Engineer: The target is a putative glycosyl transferase from Gammaproteobacteria.

Target sequence: MSALLQRQKRAQALPTPFVSVVCPTYNRREFLPYLLYIWQYQDYPADKRELIILDDSPASNADLIAMMSDPSQPNVRYIHSPERLVLGQKRNMLNELATGEYIICFDDDGLLRAE

Starting nanobody, numbered sequentially along the chain: EVQLQASGGGLVQAGGSLRLSCAASGRTSSRGSYAWFRQAPGKEREFVTAIYLADGTTSYTDSVKGRFTISRDNAKNTVYLEMNSLKPEDTAVYYCATSTVWIEDSEYPLLGFAYWGQGTQVTVSS

In silico complex, binder last:
């Protein structure tokens, strides 16, 4: 096996960047199970991604997140704000919390449209 | 899939200090969370402290604030609990636990930890 083949293998070994998916949500409890389902089955290494949910619903959905949590769920952070926030504030807060090299903003409304 | 080994317990006089260790092996995550729980004889297991590995955010139960510190060493896959100014009421079996989910909610406690280590006994004499 030639040294050239070994160089080609190394050149083809691309880094897998850490990705933060951030999701502002409000009064969309019925969509959270779909979000967590899609999150669990993403074709991306589980240790290279995180999901950050900022929920400013009047009532917390932490009970649902805890109930639907599976030890195999990759890196989920759920934050309940008891105060209503404007969307720009929620996006700014989520961007500050994100730790990934890339940040993807995913509105819960987009789950329905992407289908 | 992850195994946790808690150690560092022992007998100490009131006012003393101990450092507990929780070593993780198997499938670990740099973005997971770790917690310490404790169970005194005849009592239910209670939350003590937790750390979110992604940014180091911590949470403490009120009775240990200012006395206990949770920390991590990602290179060793180990989480520590430094306990200072120990009191007899801190006597308990201490358990570490891990989760891939972190919940920040004033009304909902940090529950749902699925992977648990064996406990380590801490005894504080007067």
């Amino acid at each position: 096996m030639s040294a050239l083949l070994q160089r080609q293998k190394r050149a083809q070994a691309l880094p897998t960047p850490f990705v933060s998916v951030v999701c502002p949500t409000y009064n969309r409890r019925e969509f959270l199970p779909y979000l967590l389902y899609i999150w669990q089955y993403q074709d991306y290494p589980a240790d290279k991604r995180e999901l950050i949910i900022l929920d400013d619903s009047p009532a917390s959905n932490a009970d649902l997140i805890a109930m639907m949590s599976d030890p195999s769920q990759p890196n989920v952070r759920y934050i309940h704000s008891p105060e209503r926030l404007v969307l720009g504030q929620k996006r700014n807060m989520l961007n500050e919390l994100a730790t990934g090299e890339y940040i993807i903003c995913f509105d819960d409304d987009g789950l329905l449209r992407a289908e | 899939e992850v195994q946790l080994q808690a150690s560092g317990g022992g007998l100490v006089q009131a006012g003393g200090s101990l450092r507990l260790s929780c070593a993780a092996s198997g499938r670990t995550s740099s973005r997971g969370s770790y917690a310490w729980f404790r169970q005194a004889p005849g009592k239910e297991r209670e939350f003590v402290t937790a750390i979110y590995l992604a940014d180091g955010t911590t949470s403490y139960t009120d009775s240990v604030k200012g006395r206990f510190t949770i920390s991590r060493d990602n290179a060793k896959n180990t989480v520590y609990l430094e306990m200072n100014s120990l009191k007899p009421e801190d006597t308990a079996v201490y358990y570490c636990a891990t989760s891939t989910v972190w919940i920040e909610d004033s009304e909902y406690p940090l529950l749902g930890f699925a992977y648990w280590g064996q406990g380590t006994q801490v005894t504080v004499s007067s």

Analyst: All structures and binding outcomes here are computed predictions that await experimental testing.

Engineer: Is the binder change p.Leu111Ser/p.Gly112Leu expected to enhance or reduce affinity?

Analyst: It is expected to enhance it, and the variant becomes the reference for what follows. Neither of the original CDR3 residues keeps steady contact with the target. Now Leu112 rests against target Ala66, in a helix, while Ser111 grazes target Pro71. Hydrogen bonds from binder Tyr52, Glu104 and Asp105 to target Glu50, His80 and Ser60, respectively, disappear. The new nonpolar contact may outweigh them, but neither change can take the credit alone.

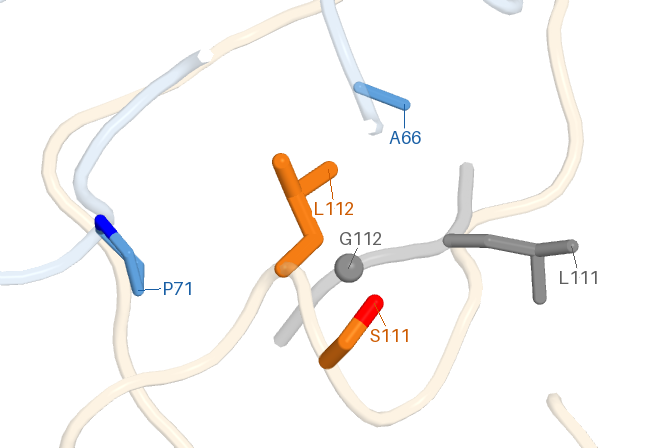
The p.Leu111Ser/p.Gly112Leu changes, with old side chains in gray, new ones in orange, and target Ala66 and Pro71 in blue. Each close-up shows one of several predicted models, with close polar atoms joined by dashes; the text follows the consensus of the predictions, so the two can differ.

Engineer: For p.Arg31Thr/p.Ser99Ala/p.Ile103Gln, which way does binding move, if at all?

Analyst: Predicted binding moves steeply downward, so the reference stays. In the reference, CDR1 Arg31 lies against target Phe18 and Asn75 and hydrogen-bonds to target Thr99. In CDR3, Ser99 skims target Pro71, and Ile103 nestles among target Ala62, Ile65, Ala66 and Tyr78. The variant cannot be placed reliably, so its contacts are unknown. Threonine may lack arginine's reach, and polar glutamine may suit the nonpolar patch poorly.

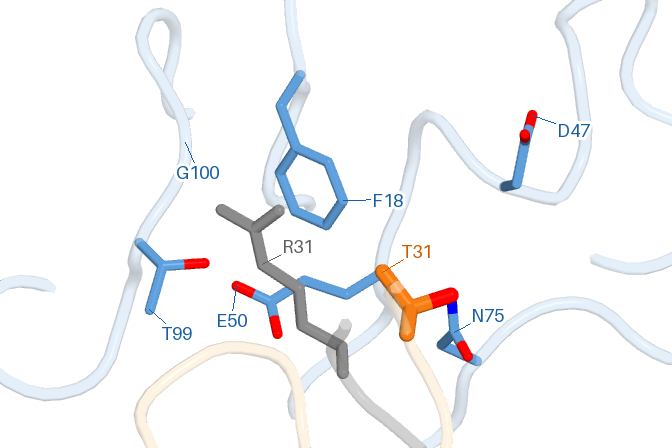
The p.Arg31Thr change, with target Phe18, Asp47, Glu50, Asn75, Thr99 and Gly100.

Engineer: If we swap in p.Val101Ala, does the binder hold onto the target any differently?

Analyst: Yes, it is predicted to lose some hold, and the change is dropped. Val101 in CDR3 sits against Val76 on a target strand, which alanine hardly reaches. Removing two methyl groups probably leaves that hydrophobic surface less well covered.

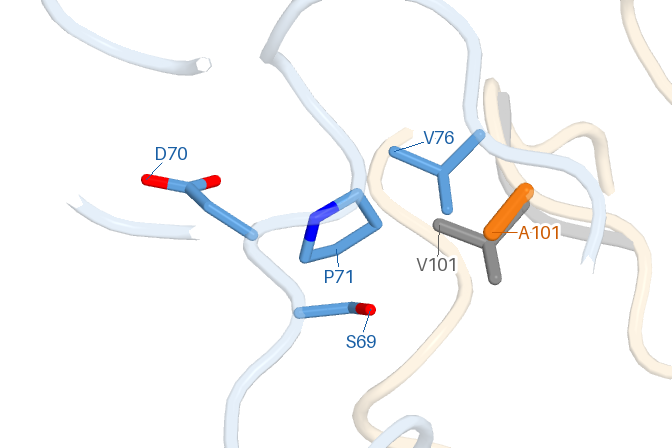
The p.Val101Ala change, with target Ser69, Asp70, Pro71 and Val76.

Engineer: Can p.Thr100Asn out-bind the reference?

Analyst: No, the prediction is about a tie, so threonine stays. Thr100 in CDR3 hydrogen-bonds to the backbone of target Pro71 and Gln73, and pairs backbone to backbone with target Val76. Asparagine keeps the Gln73 and Val76 bonds, engages Pro71 through its own backbone and adds a bond to the backbone of target Ser72. Meanwhile, binder Leu112 comes away from target Ala66, so gains and losses may cancel.

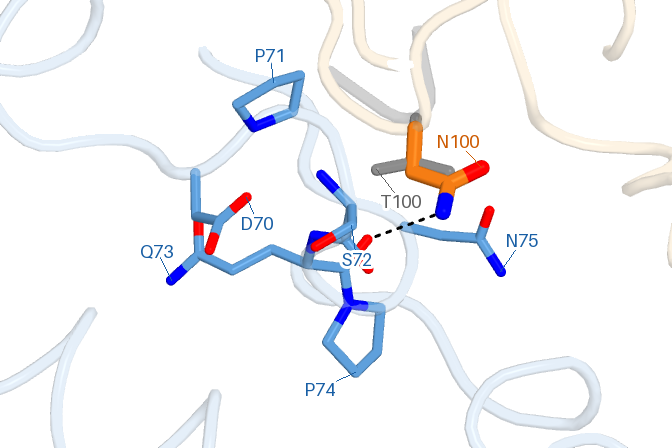
The p.Thr100Asn change, with the target stretch from Asp70 to Asn75.

Engineer: Should we expect p.Arg31Trp to enhance or reduce affinity?

Analyst: It is expected to reduce it greatly, and arginine is kept. Tryptophan still lies against target Phe18 and Asn75, but the hydrogen bonds to the side chain and backbone of target Thr99 vanish. Binder Ser29 also loses its bond to Asn75. This suggests that packing alone is insufficient here, and that arginine's flexible reach and hydrogen-bond donors matter.

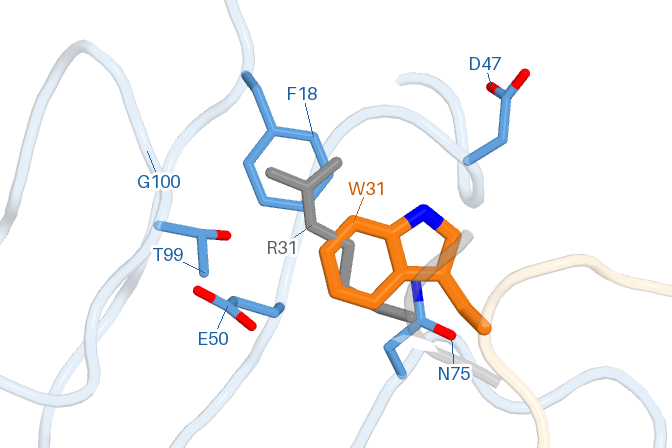
The p.Arg31Trp change, with target Phe18, Asp47, Glu50, Asn75, Thr99 and Gly100.

Engineer: What is the direction of any shift in binding with p.Ser99Tyr/p.Leu112Phe?

Analyst: Sharply downward in the prediction, leaving the reference in place. Binder Ser99 only brushes target Pro71, and Leu112 rests on target Ala66. With aromatic rings at both positions, no trustworthy arrangement of the complex emerges. Crowding of CDR3 is plausible, but there are no reliable new contacts to confirm it.

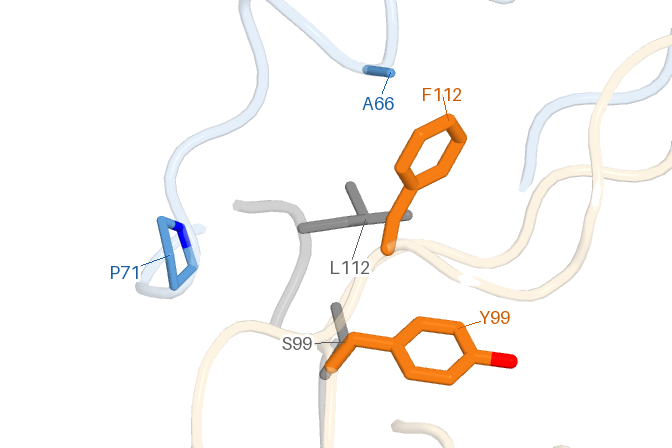
The p.Ser99Tyr/p.Leu112Phe changes, with target Ala66 and Pro71.

Engineer: With p.Leu112Phe alone, does the binder hold on any differently?

Analyst: Yes, its modelled hold weakens, so leucine stays. Both side chains meet target Ala66, so the contacts do not explain the loss; a flat, rigid ring may fit the helix surface less well. The drop is smaller than in the paired trial, suggesting that binder Tyr99 adds harm in that combination.

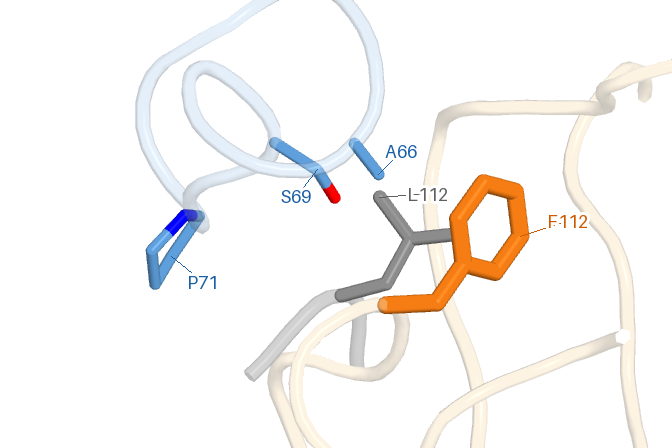
The p.Leu112Phe change, with target Ala66, Ser69 and Pro71.

Engineer: Can p.Tyr52Gln/p.Thr100Val/p.Val101Ile bind more tightly than the reference?

Analyst: No, it is predicted to fall far short and is set aside. Tyr52 in CDR2 leans on target Arg77, whereas glutamine finds no lasting contact. Binder Val100 lies against target Ser69, Asp70 and Pro71 but makes none of threonine's hydrogen bonds, even the backbone pairing with target Val76. Binder Ile101 keeps contact with Val76 and adds target Ile65, while Ile103 loses target Ala62. The missing hydrogen bonds are a plausible cost, though this trial cannot apportion the blame.

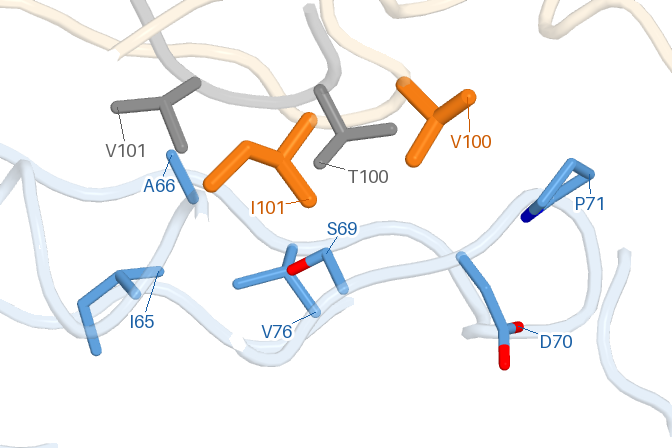
The p.Thr100Val/p.Val101Ile changes, with the old binder overlaid on the new pose and target Ile65, Ala66, Ser69, Asp70, Pro71 and Val76.

Engineer: Is p.Ser99Gly/p.Thr100Asn/p.Glu104Asp expected to be affinity-enhancing or affinity-reducing?

Analyst: It is expected to be enhancing, and all three CDR3 changes enter the reference. Gly99 grazes target Pro71, as serine does. Asn100 keeps the bonds to target Gln73 and Val76 and pairs backbone to backbone with Pro71. Asp104 preserves glutamate's salt bridge to target Arg77, backbone pairing with Tyr78 and contact with Ile79.

Since p.Thr100Asn alone ties, the gain seems to need at least one of the other changes. Glycine might ease the loop's geometry, or the shorter acid might cost less to immobilize, but the near-identical contacts do not settle it.

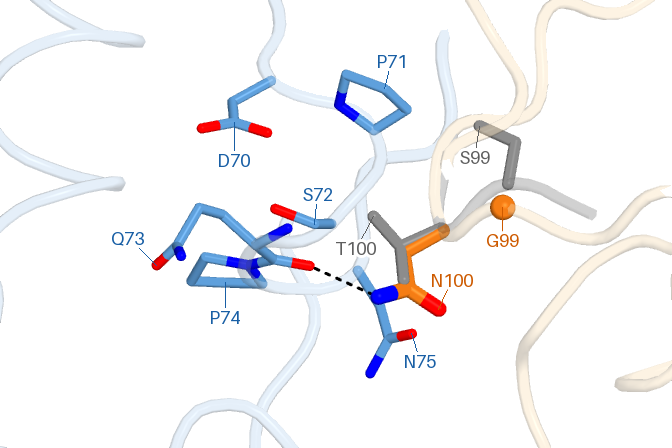
The p.Ser99Gly/p.Thr100Asn changes, with the target stretch from Asp70 to Asn75.

Engineer: In which direction, if any, does p.Asp104Tyr take binding?

Analyst: Downward: predicted binding deteriorates, and aspartate stays. Tyrosine retains the backbone pairing with target Tyr78 and the contact with Ile79, but offers target Arg77 a hydrogen bond in place of a salt bridge. Binder Tyr52 gains a bond to Arg77, while binder Trp102 loses its packing there and Arg31 loses its bond to the backbone of target Thr99. Neutral partners appear to be an incomplete substitute for a negative charge.

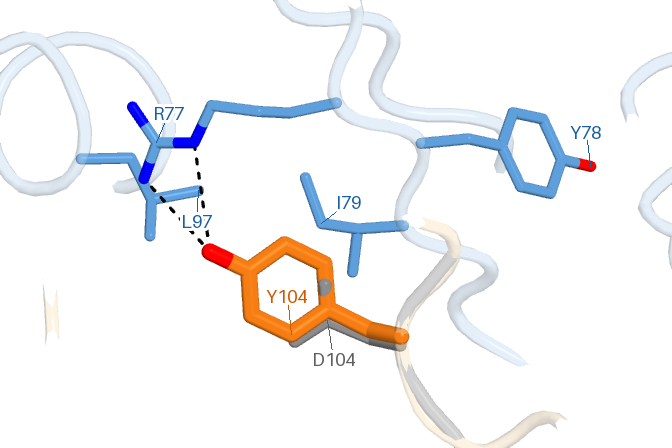
The p.Asp104Tyr change, with target Arg77, Tyr78, Ile79 and Leu97.

Engineer: If we bring in p.Thr28Ile/p.Tyr52Arg/p.Ile103Val, is the hold any different?

Analyst: Yes, the computed hold is much weaker, so the reference stands. CDR1 position 28 has no stable contact either way. Binder Arg52 forms a salt bridge with target Glu50 but also lies against target Arg77, bringing positive charges together. Binder Val103 keeps target Ala62, Ile65 and Tyr78 but misses Ala66, which binder Pro109 now meets. Binder Asn100 loses its backbone pairing with target Pro71, and Ala114 leaves target Ser72. Repulsion and reduced packing could both contribute, though neither is isolated.

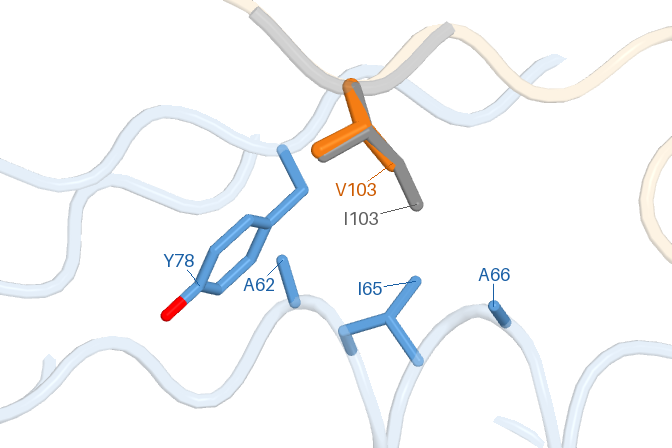
The p.Ile103Val change, with target Ala62, Ile65, Ala66 and Tyr78.

Engineer: Can p.Arg31Leu/p.Val101Tyr/p.Leu112Val out-bind the reference?

Analyst: No, its predicted binding falls far short, and nothing is carried forward. Binder Leu31 only skims target Asn75, giving up Phe18 and the hydrogen bonds to Thr99. Binder Val101 rests on target Ser69 in this reference; tyrosine also reaches Ile65, Gln73 and Val76, and hydrogen-bonds to Gln73. Binder Val112 still meets target Ala66, and nearby CDR3 contacts shift. The loss at position 31 echoes the tryptophan trial and may outweigh the added contacts, although the other changes could also hurt.

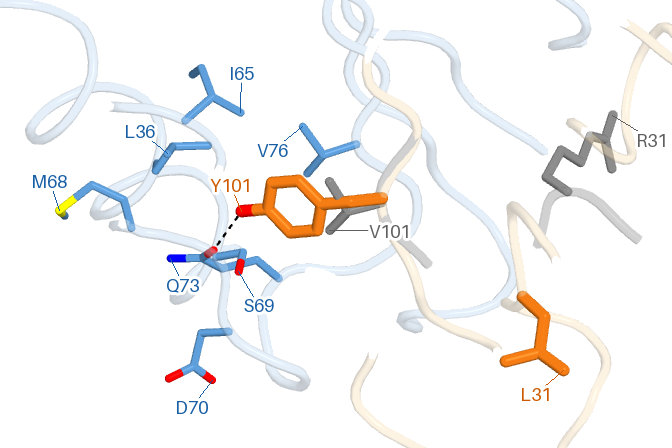
The p.Arg31Leu/p.Val101Tyr changes, with target Leu36, Ile65, Met68, Ser69, Asp70, Gln73 and Val76.

Engineer: Would p.Asp104Lys be expected to enhance affinity or reduce it?

Analyst: A large reduction is expected, so aspartate remains. Lysine keeps the backbone pairing with target Tyr78 and the contact with Ile79, but the salt bridge to target Arg77 goes, as does the one from Asp55 in CDR2. Charge offers a consistent reading of binder position 104: both acids pair with Arg77, neutral tyrosine fares worse than aspartate, and positive lysine far worse.

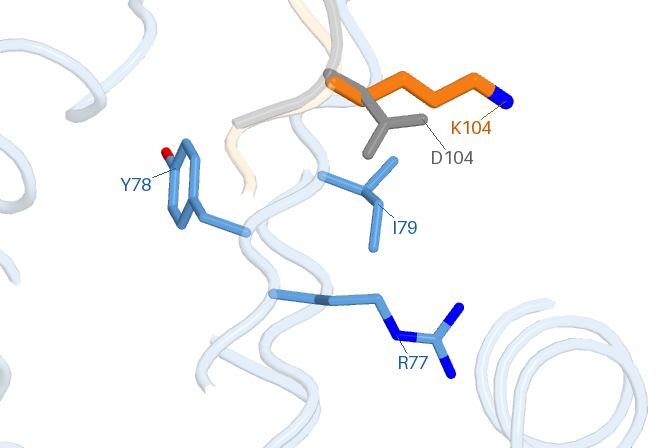
The p.Asp104Lys change, with target Arg77, Tyr78 and Ile79.

Engineer: For p.Phe113Leu, which way does any shift in binding go?

Analyst: Upward: predicted binding improves, and this becomes the reference. Phe113 in CDR3 just brushes target Pro71, and leucine has no persistent target contact. Around it, binder Pro109 gains target Ala66, Leu112 gains target Ser69, and Val101 trades Ser69 for target Gln73. Binder Asn100 loses its backbone pairing with Pro71, and Ala114 leaves target Ser72. The benefit is probably indirect, perhaps from the loop settling differently around a smaller side chain.

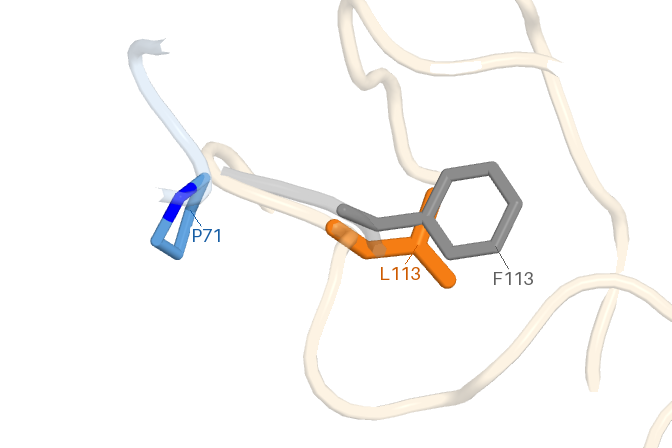
The p.Phe113Leu change, with target Pro71.

Engineer: Does swapping in p.Gly32Asn/p.Ile103Leu/p.Ser111Val alter the binder's hold?

Analyst: Yes, it is predicted to hold far less well, and the reference is unchanged. There, binder Ile103 fits against target Ile65, Ala66 and Tyr78. CDR1 Gly32 lightly touches target Asn75, as binder Ser111 does target Ala66 and Pro71. The variant has no dependable placement, so contacts cannot explain the result. Leucine's different branching or the loss of glycine's backbone freedom might matter.

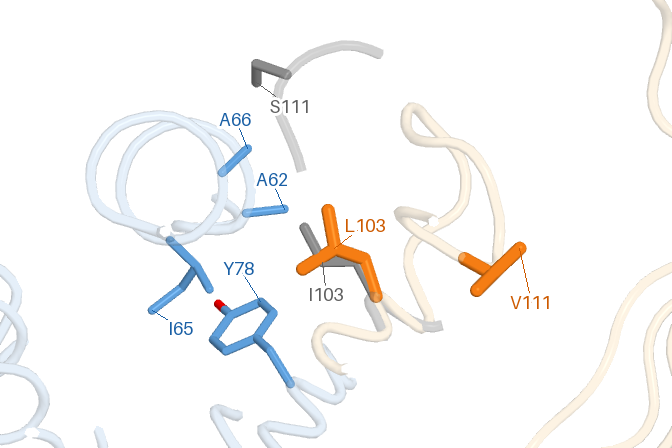
The p.Ile103Leu/p.Ser111Val changes, with target Ala62, Ile65, Ala66 and Tyr78.

Engineer: Which design comes out best overall?

Analyst: The one carrying p.Ser99Gly/p.Thr100Asn/p.Glu104Asp/p.Leu111Ser/p.Gly112Leu/p.Phe113Leu. It is predicted to bind far better than the starting nanobody, with a confidently modelled interface.

Its sequence: EVQLQASGGGLVQAGGSLRLSCAASGRTSSRGSYAWFRQAPGKEREFVTAIYLADGTTSYTDSVKGRFTISRDNAKNTVYLEMNSLKPEDTAVYYCATGNVWIDDSEYPLSLLAYWGQGTQVTVSS

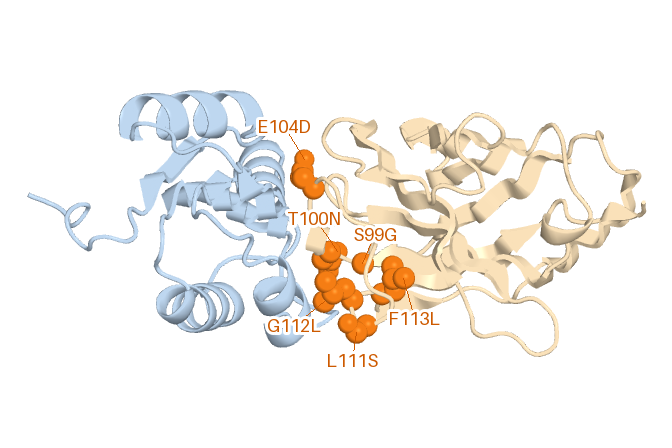
The whole final complex, with the target in pale blue, the binder in pale orange and side chains that differ from the start as orange spheres.

Engineer: What does this target want from a binder?

Analyst: The predictions favor a CDR3 that runs along the target strand, with binder Asn100, Trp102 and Asp104 pairing through their backbones with target Val76 and Tyr78. Binder position 100 suits a small polar residue, asparagine or threonine, that also bonds to the neighboring target loop. Target Arg77 is best met by acids at binder positions 55 and 104, with Tyr52 and Trp102 against it. In CDR1, Arg31 is favored, apparently because it combines packing with hydrogen bonds to target Thr99.

They also favor branched aliphatic side chains on the binder: Val101 against target Val76, Ile103 against target Ile65, Ala66 and Tyr78, and Leu112 against target Ala66 and Ser69. Leucine is preferred to phenylalanine at binder position 113, even without steady contact.

Single changes to the binder argue against tryptophan at 31, alanine at 101, phenylalanine at 112, and tyrosine or especially lysine at 104. Replacing Tyr52 or Ile103, or putting tyrosine at 99 or valine at 100, also looks unfavorable in the predictions, though that evidence comes only from combined changes.